Interviewer: The target is a YrhB domain-containing protein from Comamonadaceae, possibly a single domain of it: MTITRNEATALVQSTVNQLASAAGDVFLIQPEFTVEVANGWVFFYNSEEFVRTGEPSAALAGNGPIFVTLEGKVHALATHTSWEKQLASL

The starting nanobody, numbered sequentially, is: EVQLVESGGGLVQPGGSLRLSCTASGMINGRNAMGWYRQAPGNQRELAATINDDGYPIYADSVKGRFTISRDKNTVYLQMNSLKPEDTAVYYCHLNILLSTGDNIFYWGQGTQVTVSS

Predicted starting complex, target first:
Amino acid sequence: MTITRNEATALVQSTVNQLASAAGDVFLIQPEFTVEVANGWVFFYNSEEFVRTGEPSAALAGNGPIFVTLEGKVHALATHTSWEKQLASL
Amino acid sequence: EVQLVESGGGLVQPGGSLRLSCTASGMINGRNAMGWYRQAPGNQRELAATINDDGYPIYADSVKGRFTISRDKNTVYLQMNSLKPEDTAVYYCHLNILLSTGDNIFYWGQGTQVTVSS
Repeated sequence: MTITRNEATALVQSTVNQLASAAGDVFLIQPEFTVEVANGWVFFYNSEEFVRTGEPSAALAGNGPIFVTLEGKVHALATHTSWEKQLASL
Repeated sequence: EVQLVESGGGLVQPGGSLRLSCTASGMINGRNAMGWYRQAPGNQRELAATINDDGYPIYADSVKGRFTISRDKNTVYLQMNSLKPEDTAVYYCHLNILLSTGDNIFYWGQGTQVTVSS
């Protein structure tokens, strides 16, 4: 069963909402950077304040990208290597 | 090092139009977006419009249907139509470079005043 990009976006927004709640913050997807790949999508997020205002001090650290497969499986990617290399390892 | 060179802006009456432009000088490697944030007196800076290196635009709700952002390589243009007094602000060009790790690097222009007044 293959999900749509909109369904994948909703999964990621739910995922980052949970991360933000644990940190006492609010996170948003940066939709201008979403990447479609052969087997899914890669999403990028940051704090709501950074997305809304561009304030450098509001930018998150350790906010690795999130890969969602066509089947709806969510993978939180690390920040220590590129998302391209990480996808190639999956 | 990247520098952002802005032009445009000025004073117009309500219902008027203005066109802003911004060019990024220097080398930009990787995924990126360019556009404008704006800041009215006494307010926090907010996104108005941005467009990525593939031409995908994002608009704030307050400007949808009135503003059109476009891009030719490292130059972005903001066509602002049906201007309202609430559009009065300093408009800052920005460049947001997305690193493969997910980190963002932001560059800012000097700001361009837009004033909408009768």

All structures and changes in binding here are predictions, not measurements.

The first round makes Thr50Tyr/Ile58Arg in the binder's CDR2. What happens?

Designer: It ranks lower, with no reliable binding pose. In the parent sequence, Thr50 rests against the target's Glu32, and Ile58 against its Pro31 and Glu32. Larger side chains may crowd that loop, though neither mutation is tested alone.

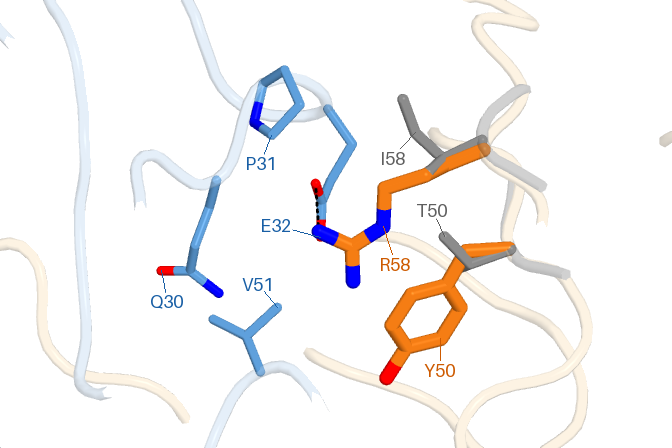
Ile58Arg/Thr50Tyr near the target's Pro31 and Glu32, with old side chains gray, new ones orange and target residues blue. The close-ups each come from a single predicted structure, whose polar contacts are dashed; only those that persist from model to model count as bonds in the text.

Interviewer: What about Gly102Asn in CDR3?

Designer: Predicted binding is unchanged. Glycine only grazes the target's Phe44, Asn63 and Pro65, while asparagine packs against Phe44 and Pro65 and hydrogen-bonds to the Asn63 backbone. However, the binder's Asn104 loses its bond to the target's Gln30, which may cancel the gain. Gly102 stays.

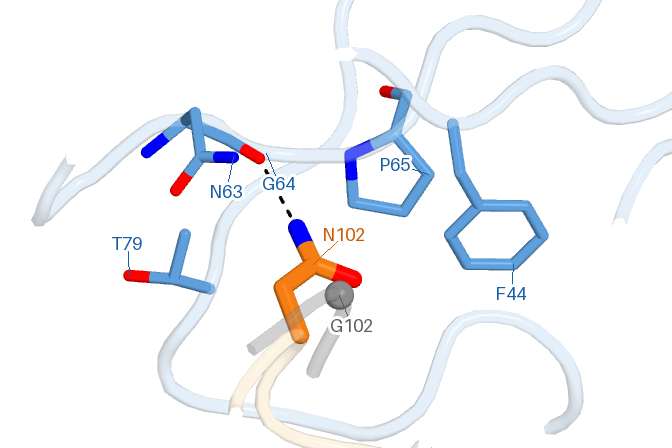
Gly102Asn beside the target's Phe44, Asn63 and Pro65.

Interviewer: And Asn96Leu/Ser100Thr, also in CDR3?

Designer: The pair ranks about level, so it is not kept. Leucine adds the target's Phe50 to the Phe33 contact that asparagine makes. Threonine keeps serine's contact with the target's Ser82, reaches Glu84 and forms a backbone hydrogen bond with Trp83. Why these additions bring no benefit is unclear.

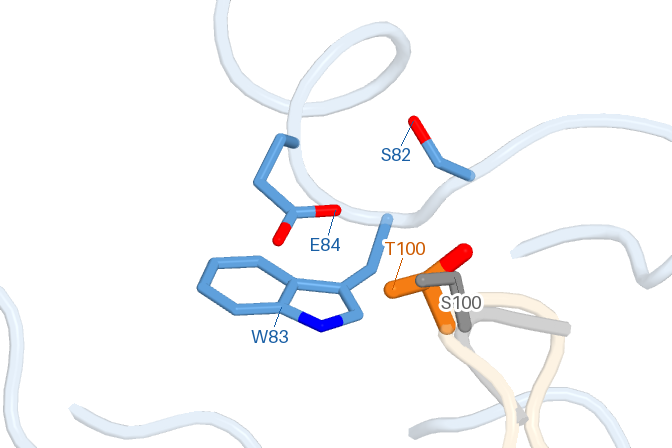
Ser100Thr by the target's Ser82, Trp83 and Glu84.

Interviewer: How does Asn52Lys/Ile58Ser do in CDR2?

Designer: Predicted binding is reduced, and the pose becomes uncertain. Asn52 normally hydrogen-bonds to the backbone of the target's Glu32. Lysine may be too long to reproduce that bond, and serine offers less surface than isoleucine to the target's Pro31. Either could be responsible.

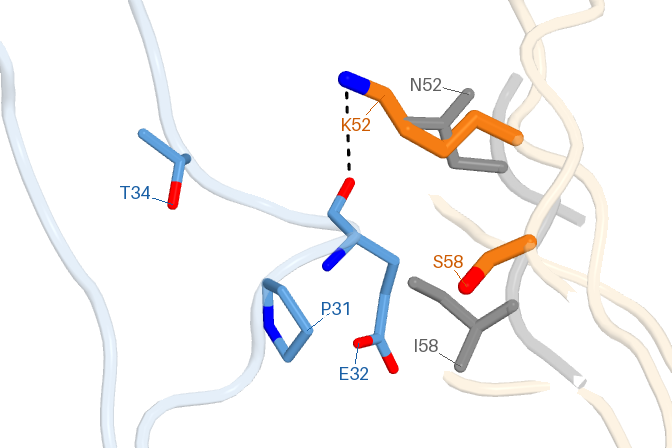
Asn52Lys/Ile58Ser near the target's Pro31 and Glu32.

Interviewer: Suppose the pair is Asn52Lys/Tyr56Arg?

Designer: That also ranks lower, without a dependable pose. The Asn52 bond is again at stake, while Tyr56 only brushes the target's Pro31 and Glu32. Positive charge might seem a good match for a glutamate, but nothing here suggests a useful salt bridge.

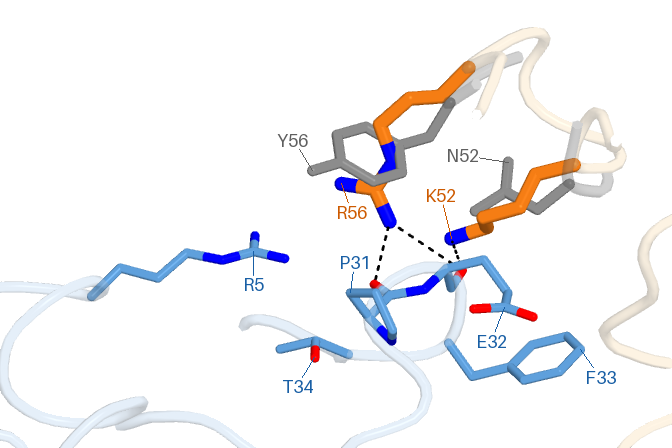
Tyr56Arg/Asn52Lys with the target's Arg5, Pro31 and Glu32.

Interviewer: What comes of Asn32Trp/Ser100Leu/Asn104Arg/Phe106Tyr, across CDR1 and CDR3?

Designer: It ranks much lower and cannot be placed confidently on the target. In the parent sequence, Asn104 bonds to the target's Gln30 and Asn46, and Phe106 lies on its Phe50 and Gly54. Asn32 skims the target's Phe33, and Ser100 meets Ser82. Every replacement is larger, so crowding is plausible.

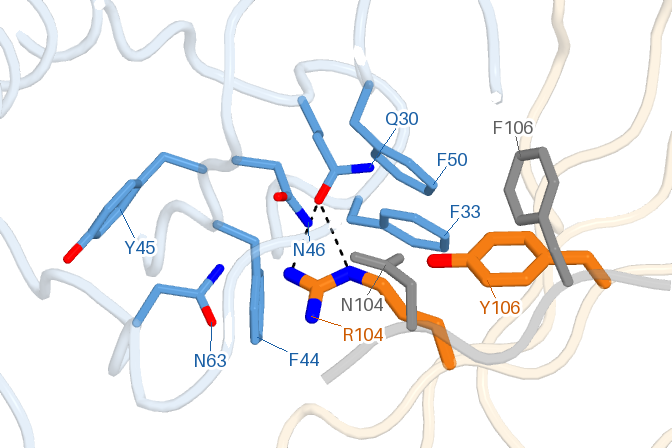
Asn104Arg/Phe106Tyr near the target's Gln30, Asn46 and Phe50.

Interviewer: And Ala33Leu/Asn52Arg/Asn96Arg/Phe106Ile, across all three CDRs?

Designer: Predicted binding is greatly reduced, with no trustworthy pose. The binder's Ala33 and Asn96 both sit against the target's Phe33, where extra bulk or a buried charge could be costly. The Asn52 bond and Phe106 packing are also at risk, so blame cannot be assigned.

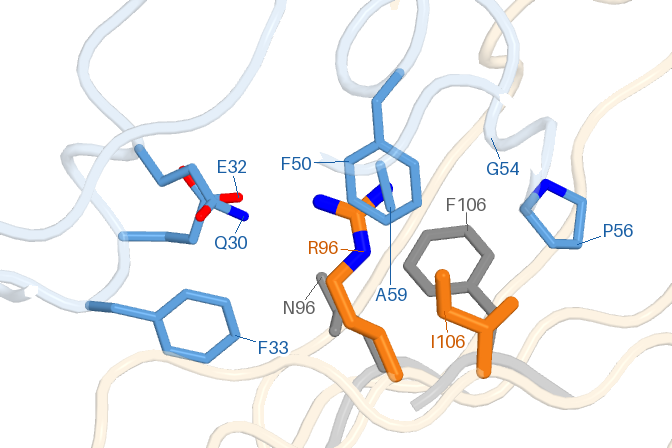
Asn96Arg/Phe106Ile by the target's Phe33, Phe50 and Pro56.

Interviewer: What does Ser100Asn do alone?

Designer: The ranking holds steady, and serine stays. Both residues pack against the target's Ser82, so this spot seems to accept either small polar side chain.

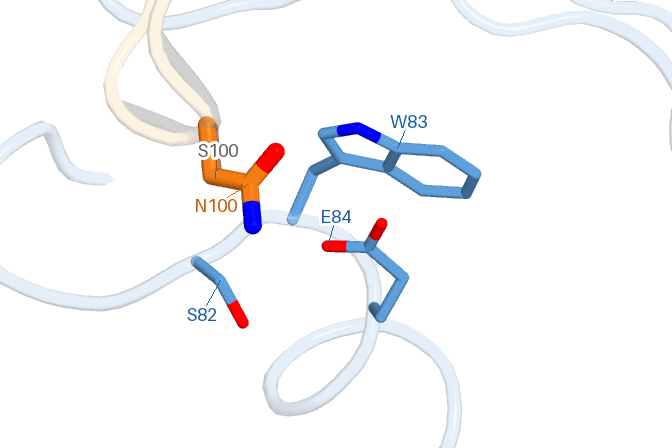
Ser100Asn beside the target's Ser82, Trp83 and Glu84.

Interviewer: How about Asn104Gln in CDR3?

Designer: It ranks higher and becomes the parent sequence. Glutamine keeps the bond to the target's Gln30, gives up the one to Asn46, and packs on Phe33 instead of Phe50. Elsewhere, the binder's Arg31 bonds to the target's Thr34 backbone, and Tyr56 settles onto the target's Pro31. The longer amide may let the nanobody seat itself better.

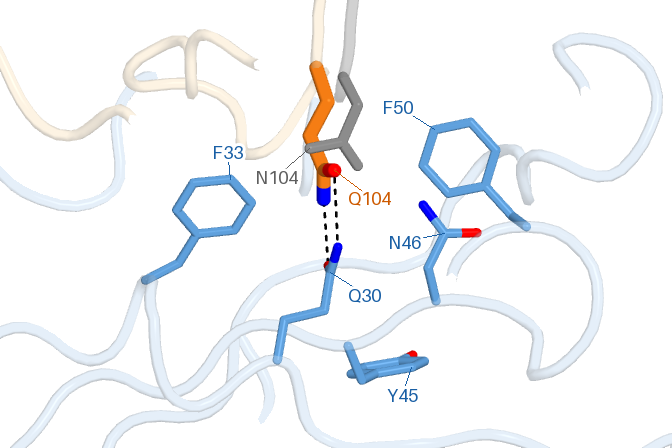
Asn104Gln among the target's Gln30, Phe33, Asn46 and Phe50.

Interviewer: Next is Arg31Pro/Asn96Leu/Ser100Asp/Phe106Ile, in CDR1 and CDR3.

Designer: Predicted binding is improved, and all four are carried forward. Leu96 spans the target's Phe33 and Phe50, where asparagine meets only Phe33. Ile106 keeps Phe50 and trades Gly54 for Pro56. Both put branched hydrocarbon against rings, a plausible source of the gain. The binder's Gln104 also regains the bond to the target's Asn46 while leaving Phe33.

There are apparent costs. The binder's Pro31 loses arginine's bond to the target's Thr34 and only grazes Phe33. Asp100 retains the contacts with the target's Ser82 and Trp83 but brings negative charge near Glu84. No single mutation can take the credit.

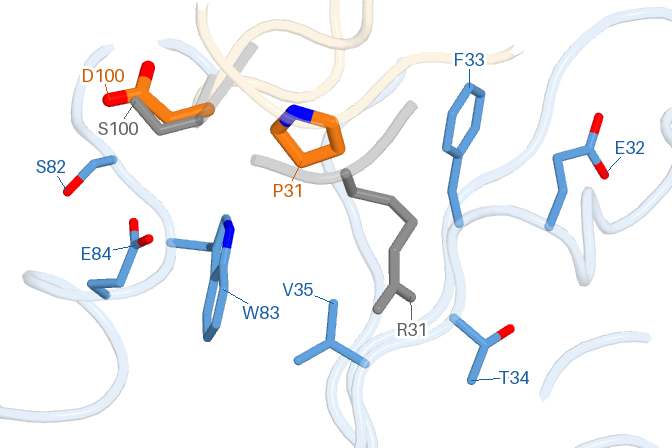
Ser100Asp/Arg31Pro with the target's Phe33, Thr34, Ser82 and Glu84.

Interviewer: Then Asn32Val/Leu98Phe/Gly102Glu/Gln104Lys, in the same loops?

Designer: This ranks far lower, and no convincing pose emerges. Leu98 normally packs on the target's Phe33 and Phe44, and Gln104 bonds to its Gln30 and Asn46. Lysine cannot both donate and accept hydrogen bonds as an amide does, and phenylalanine may fit poorly. Asn32 and Gly102 make only light contact, but their replacements could contribute.

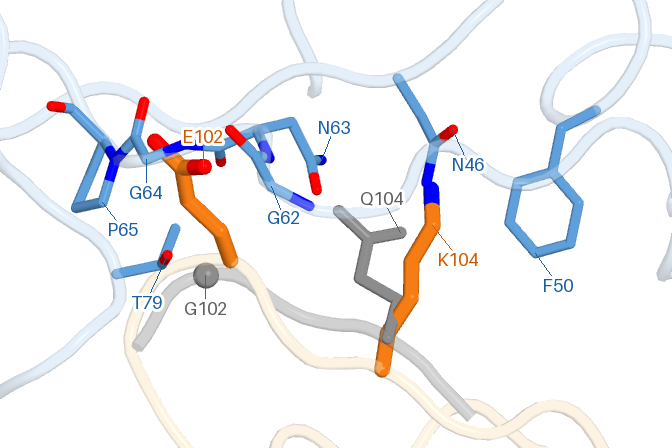
Gln104Lys/Gly102Glu, laid onto the earlier design's pose, near the target's Asn46, Asn63 and Pro65.

Interviewer: What about Leu98Trp/Thr101Met in CDR3?

Designer: Predicted binding is sharply reduced. Tryptophan keeps the target's Phe33 and Phe44 and adds Trp83. Methionine packs on the target's His80 and Thr81, whereas threonine just skims Gly64, Pro65 and Thr79. More contact evidently need not mean a better fit.

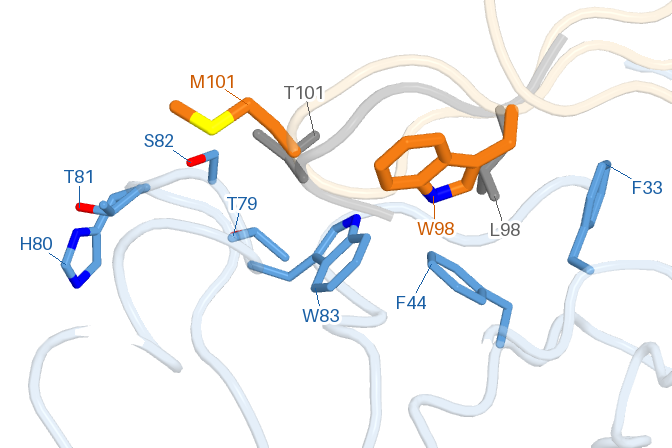
Leu98Trp/Thr101Met by the target's Phe33, Phe44, His80, Thr81 and Trp83.

Interviewer: And Pro31Val/Asn32Met/Gly102Tyr/Asp103Phe, in CDR1 and CDR3?

Designer: It ranks far below the parent sequence, with its placement uncertain. The original residues all touch lightly: the binder's Pro31 and Asn32 at the target's Phe33, and Gly102 and Asp103 around its Asn63. Light contact need not mean spare room, and replacing proline and glycine could also reshape the loops.

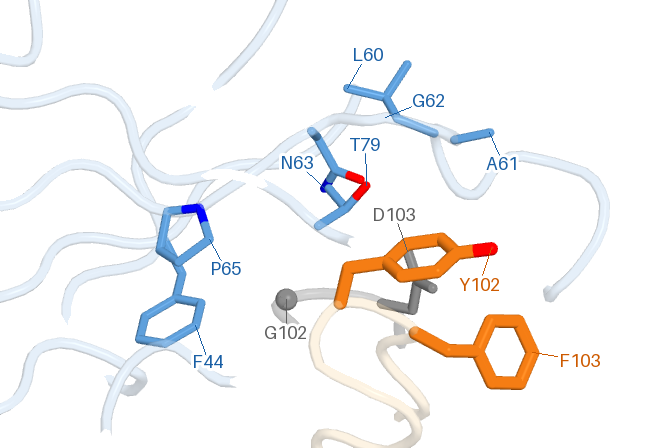
Gly102Tyr/Asp103Phe near the target's Phe44, Gly62 and Asn63.

Interviewer: What does Leu98Trp do by itself?

Designer: It ranks much lower, so this mutation alone could account for the drop seen with Thr101Met. Like leucine, tryptophan meets the target's Phe33 and Phe44. But the binder's Gln104 shifts onto Phe33 and Ile58 leaves the target's Pro31, suggesting that the large ring nudges the interface out of position.

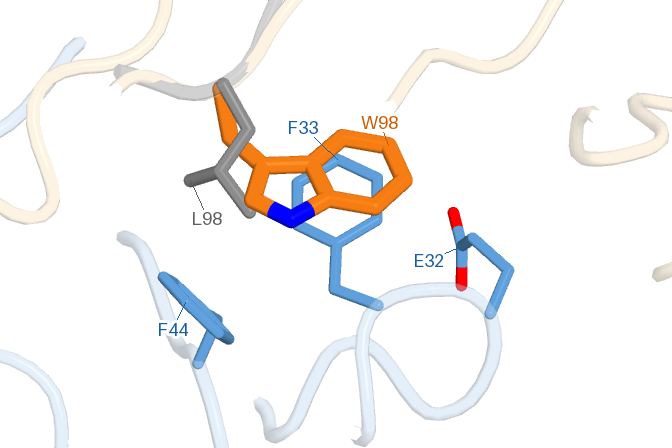
Leu98Trp with the target's Phe33 and Phe44.

Interviewer: And Tyr56Arg alone, in CDR2?

Designer: Predicted binding is reduced. Tyrosine by now packs on the target's Pro31 and Glu32. Arginine gives that up and lands near the target's Arg5, so lost packing and charge repulsion probably both count.

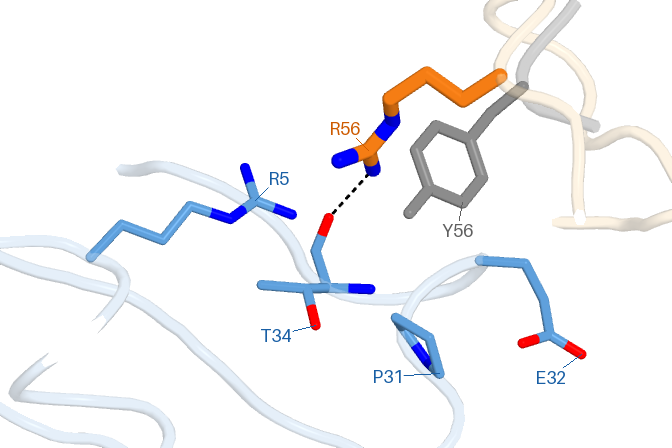
Tyr56Arg near the target's Arg5, Pro31 and Glu32.

Interviewer: How does Leu96Gly/Thr101Ile fare in CDR3?

Designer: Its ranking is much lower. Glycine loses the target's Phe50 and scarcely reaches Phe33, probably leaving a hollow, while Ile101 touches as lightly as threonine does. Despite some new packing by the binder's Tyr56 and Gln104, its framework loosens: Tyr37 loses the target's Val51 and Arg52, and Gln44 loses Thr53. Removing leucine is the likelier cause, though it is not isolated.

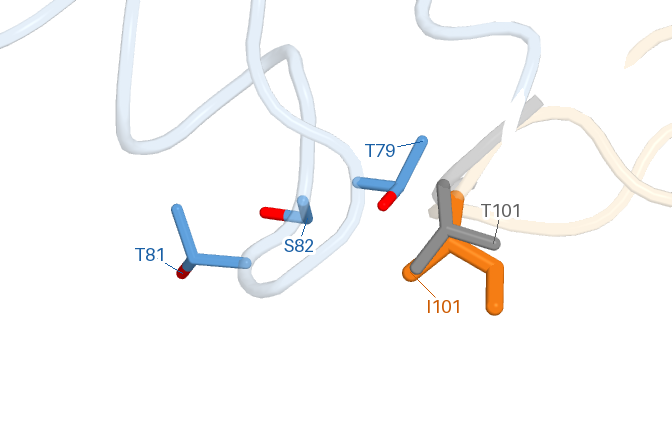
Thr101Ile beside the target's Thr79, Thr81 and Ser82.

Interviewer: What about Asn52Arg alone, in CDR2?

Designer: Predicted binding is heavily reduced, leaving no reliable pose. Asparagine packs on the target's Glu32 and bonds to its backbone. Every variant with lysine or arginine here ranks lower, which suggests that a short, well-placed hydrogen bond matters more than opposite charge.

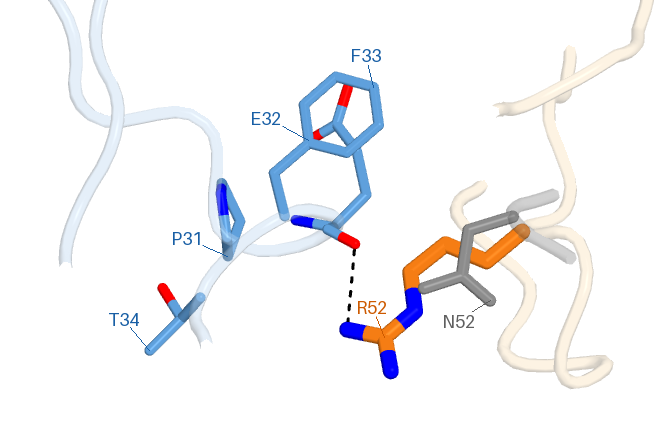
Asn52Arg by the target's Glu32 and Phe33.

Interviewer: And Pro57Thr/Leu99Gly, in CDR2 and CDR3?

Designer: The pair ranks higher and joins the parent sequence. Neither original residue has a lasting target contact, nor does Thr57, and Gly99 only brushes the target's Phe44. The binder's Thr101 does gain packing on the target's Thr81. Freer loops may help, but the contacts explain little.

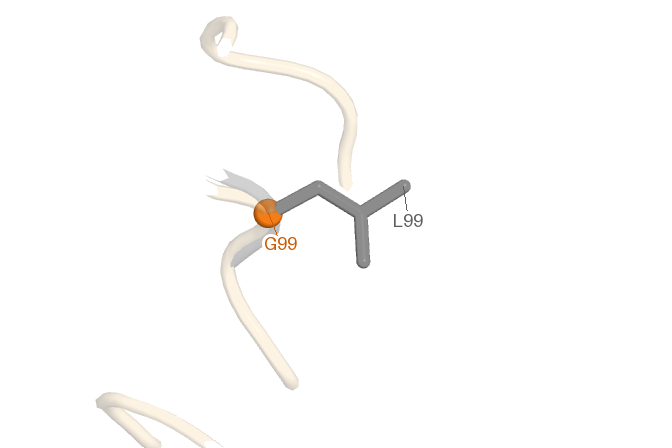
Leu99Gly, with no target residue close enough to be drawn.

Interviewer: What happens with Leu96Asn/Asp100Ser, restoring two starting residues?

Designer: Predicted binding is greatly reduced. Asn96 keeps the target's Phe33 but loses Phe50. Serine preserves the contacts with the target's Ser82 and Trp83 and removes the like charge near Glu84. The binder's Arg45 gains a salt bridge to the target's Glu55, but Ile58 loses the target's Pro31, and Gln104 loses its Tyr45 backbone bond and Asn46 packing. Losing leucine is a plausible cause, although Asn96Leu/Ser100Thr is neutral in the starting design, and aspartate may matter too.

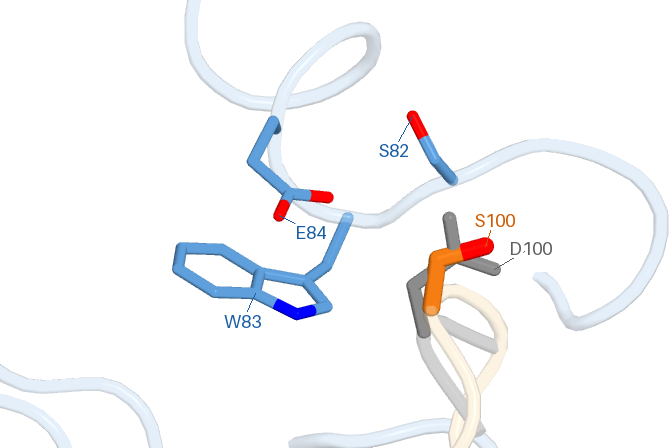
Asp100Ser by the target's Ser82, Trp83 and Glu84.

Interviewer: Which design comes out best overall?

Designer: The one carrying Arg31Pro/Pro57Thr/Asn96Leu/Leu99Gly/Ser100Asp/Asn104Gln/Phe106Ile. It ranks far higher than the start, with a confidently predicted interface: EVQLVESGGGLVQPGGSLRLSCTASGMINGPNAMGWYRQAPGNQRELAATINDDGYTIYADSVKGRFTISRDKNTVYLQMNSLKPEDTAVYYCHLLILGDTGDQIIYWGQGTQVTVSS

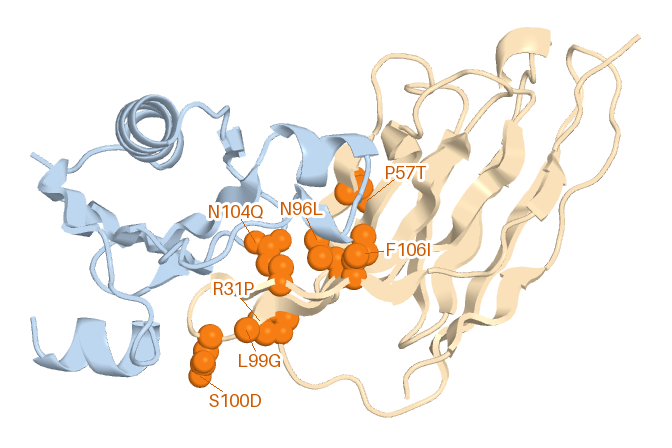
The whole final complex, with the target pale blue, the binder pale orange and side chains that differ from the start as orange spheres.

Interviewer: So what does this target want from a binder?

Designer: The predictions favor medium-sized aliphatic side chains on its Phe33, Phe44, Phe50 and Pro56, supplied by the binder's Leu96, Leu98 and Ile106. They favor amides at two polar sites: Asn52 for the target's Glu32 backbone, and Gln104 for its Gln30, Asn46 and Tyr45 backbone. The binder's Tyr56 and Ile58 provide a ring and a branched chain against the target's Pro31 and Glu32.

Around these, a small polar residue at binder position 100 suits the target's Ser82 and Trp83, while framework residues Tyr37, Gln44, Arg45, Leu47 and Trp108 hold the target's Val51 to Gly54, partly through backbone hydrogen bonds.

The predictions argue against long positive side chains at binder positions 52 and 56 and tryptophan at 98. Less certainly, they disfavor shrinking Leu96 or adding bulk at several lightly touching positions at once.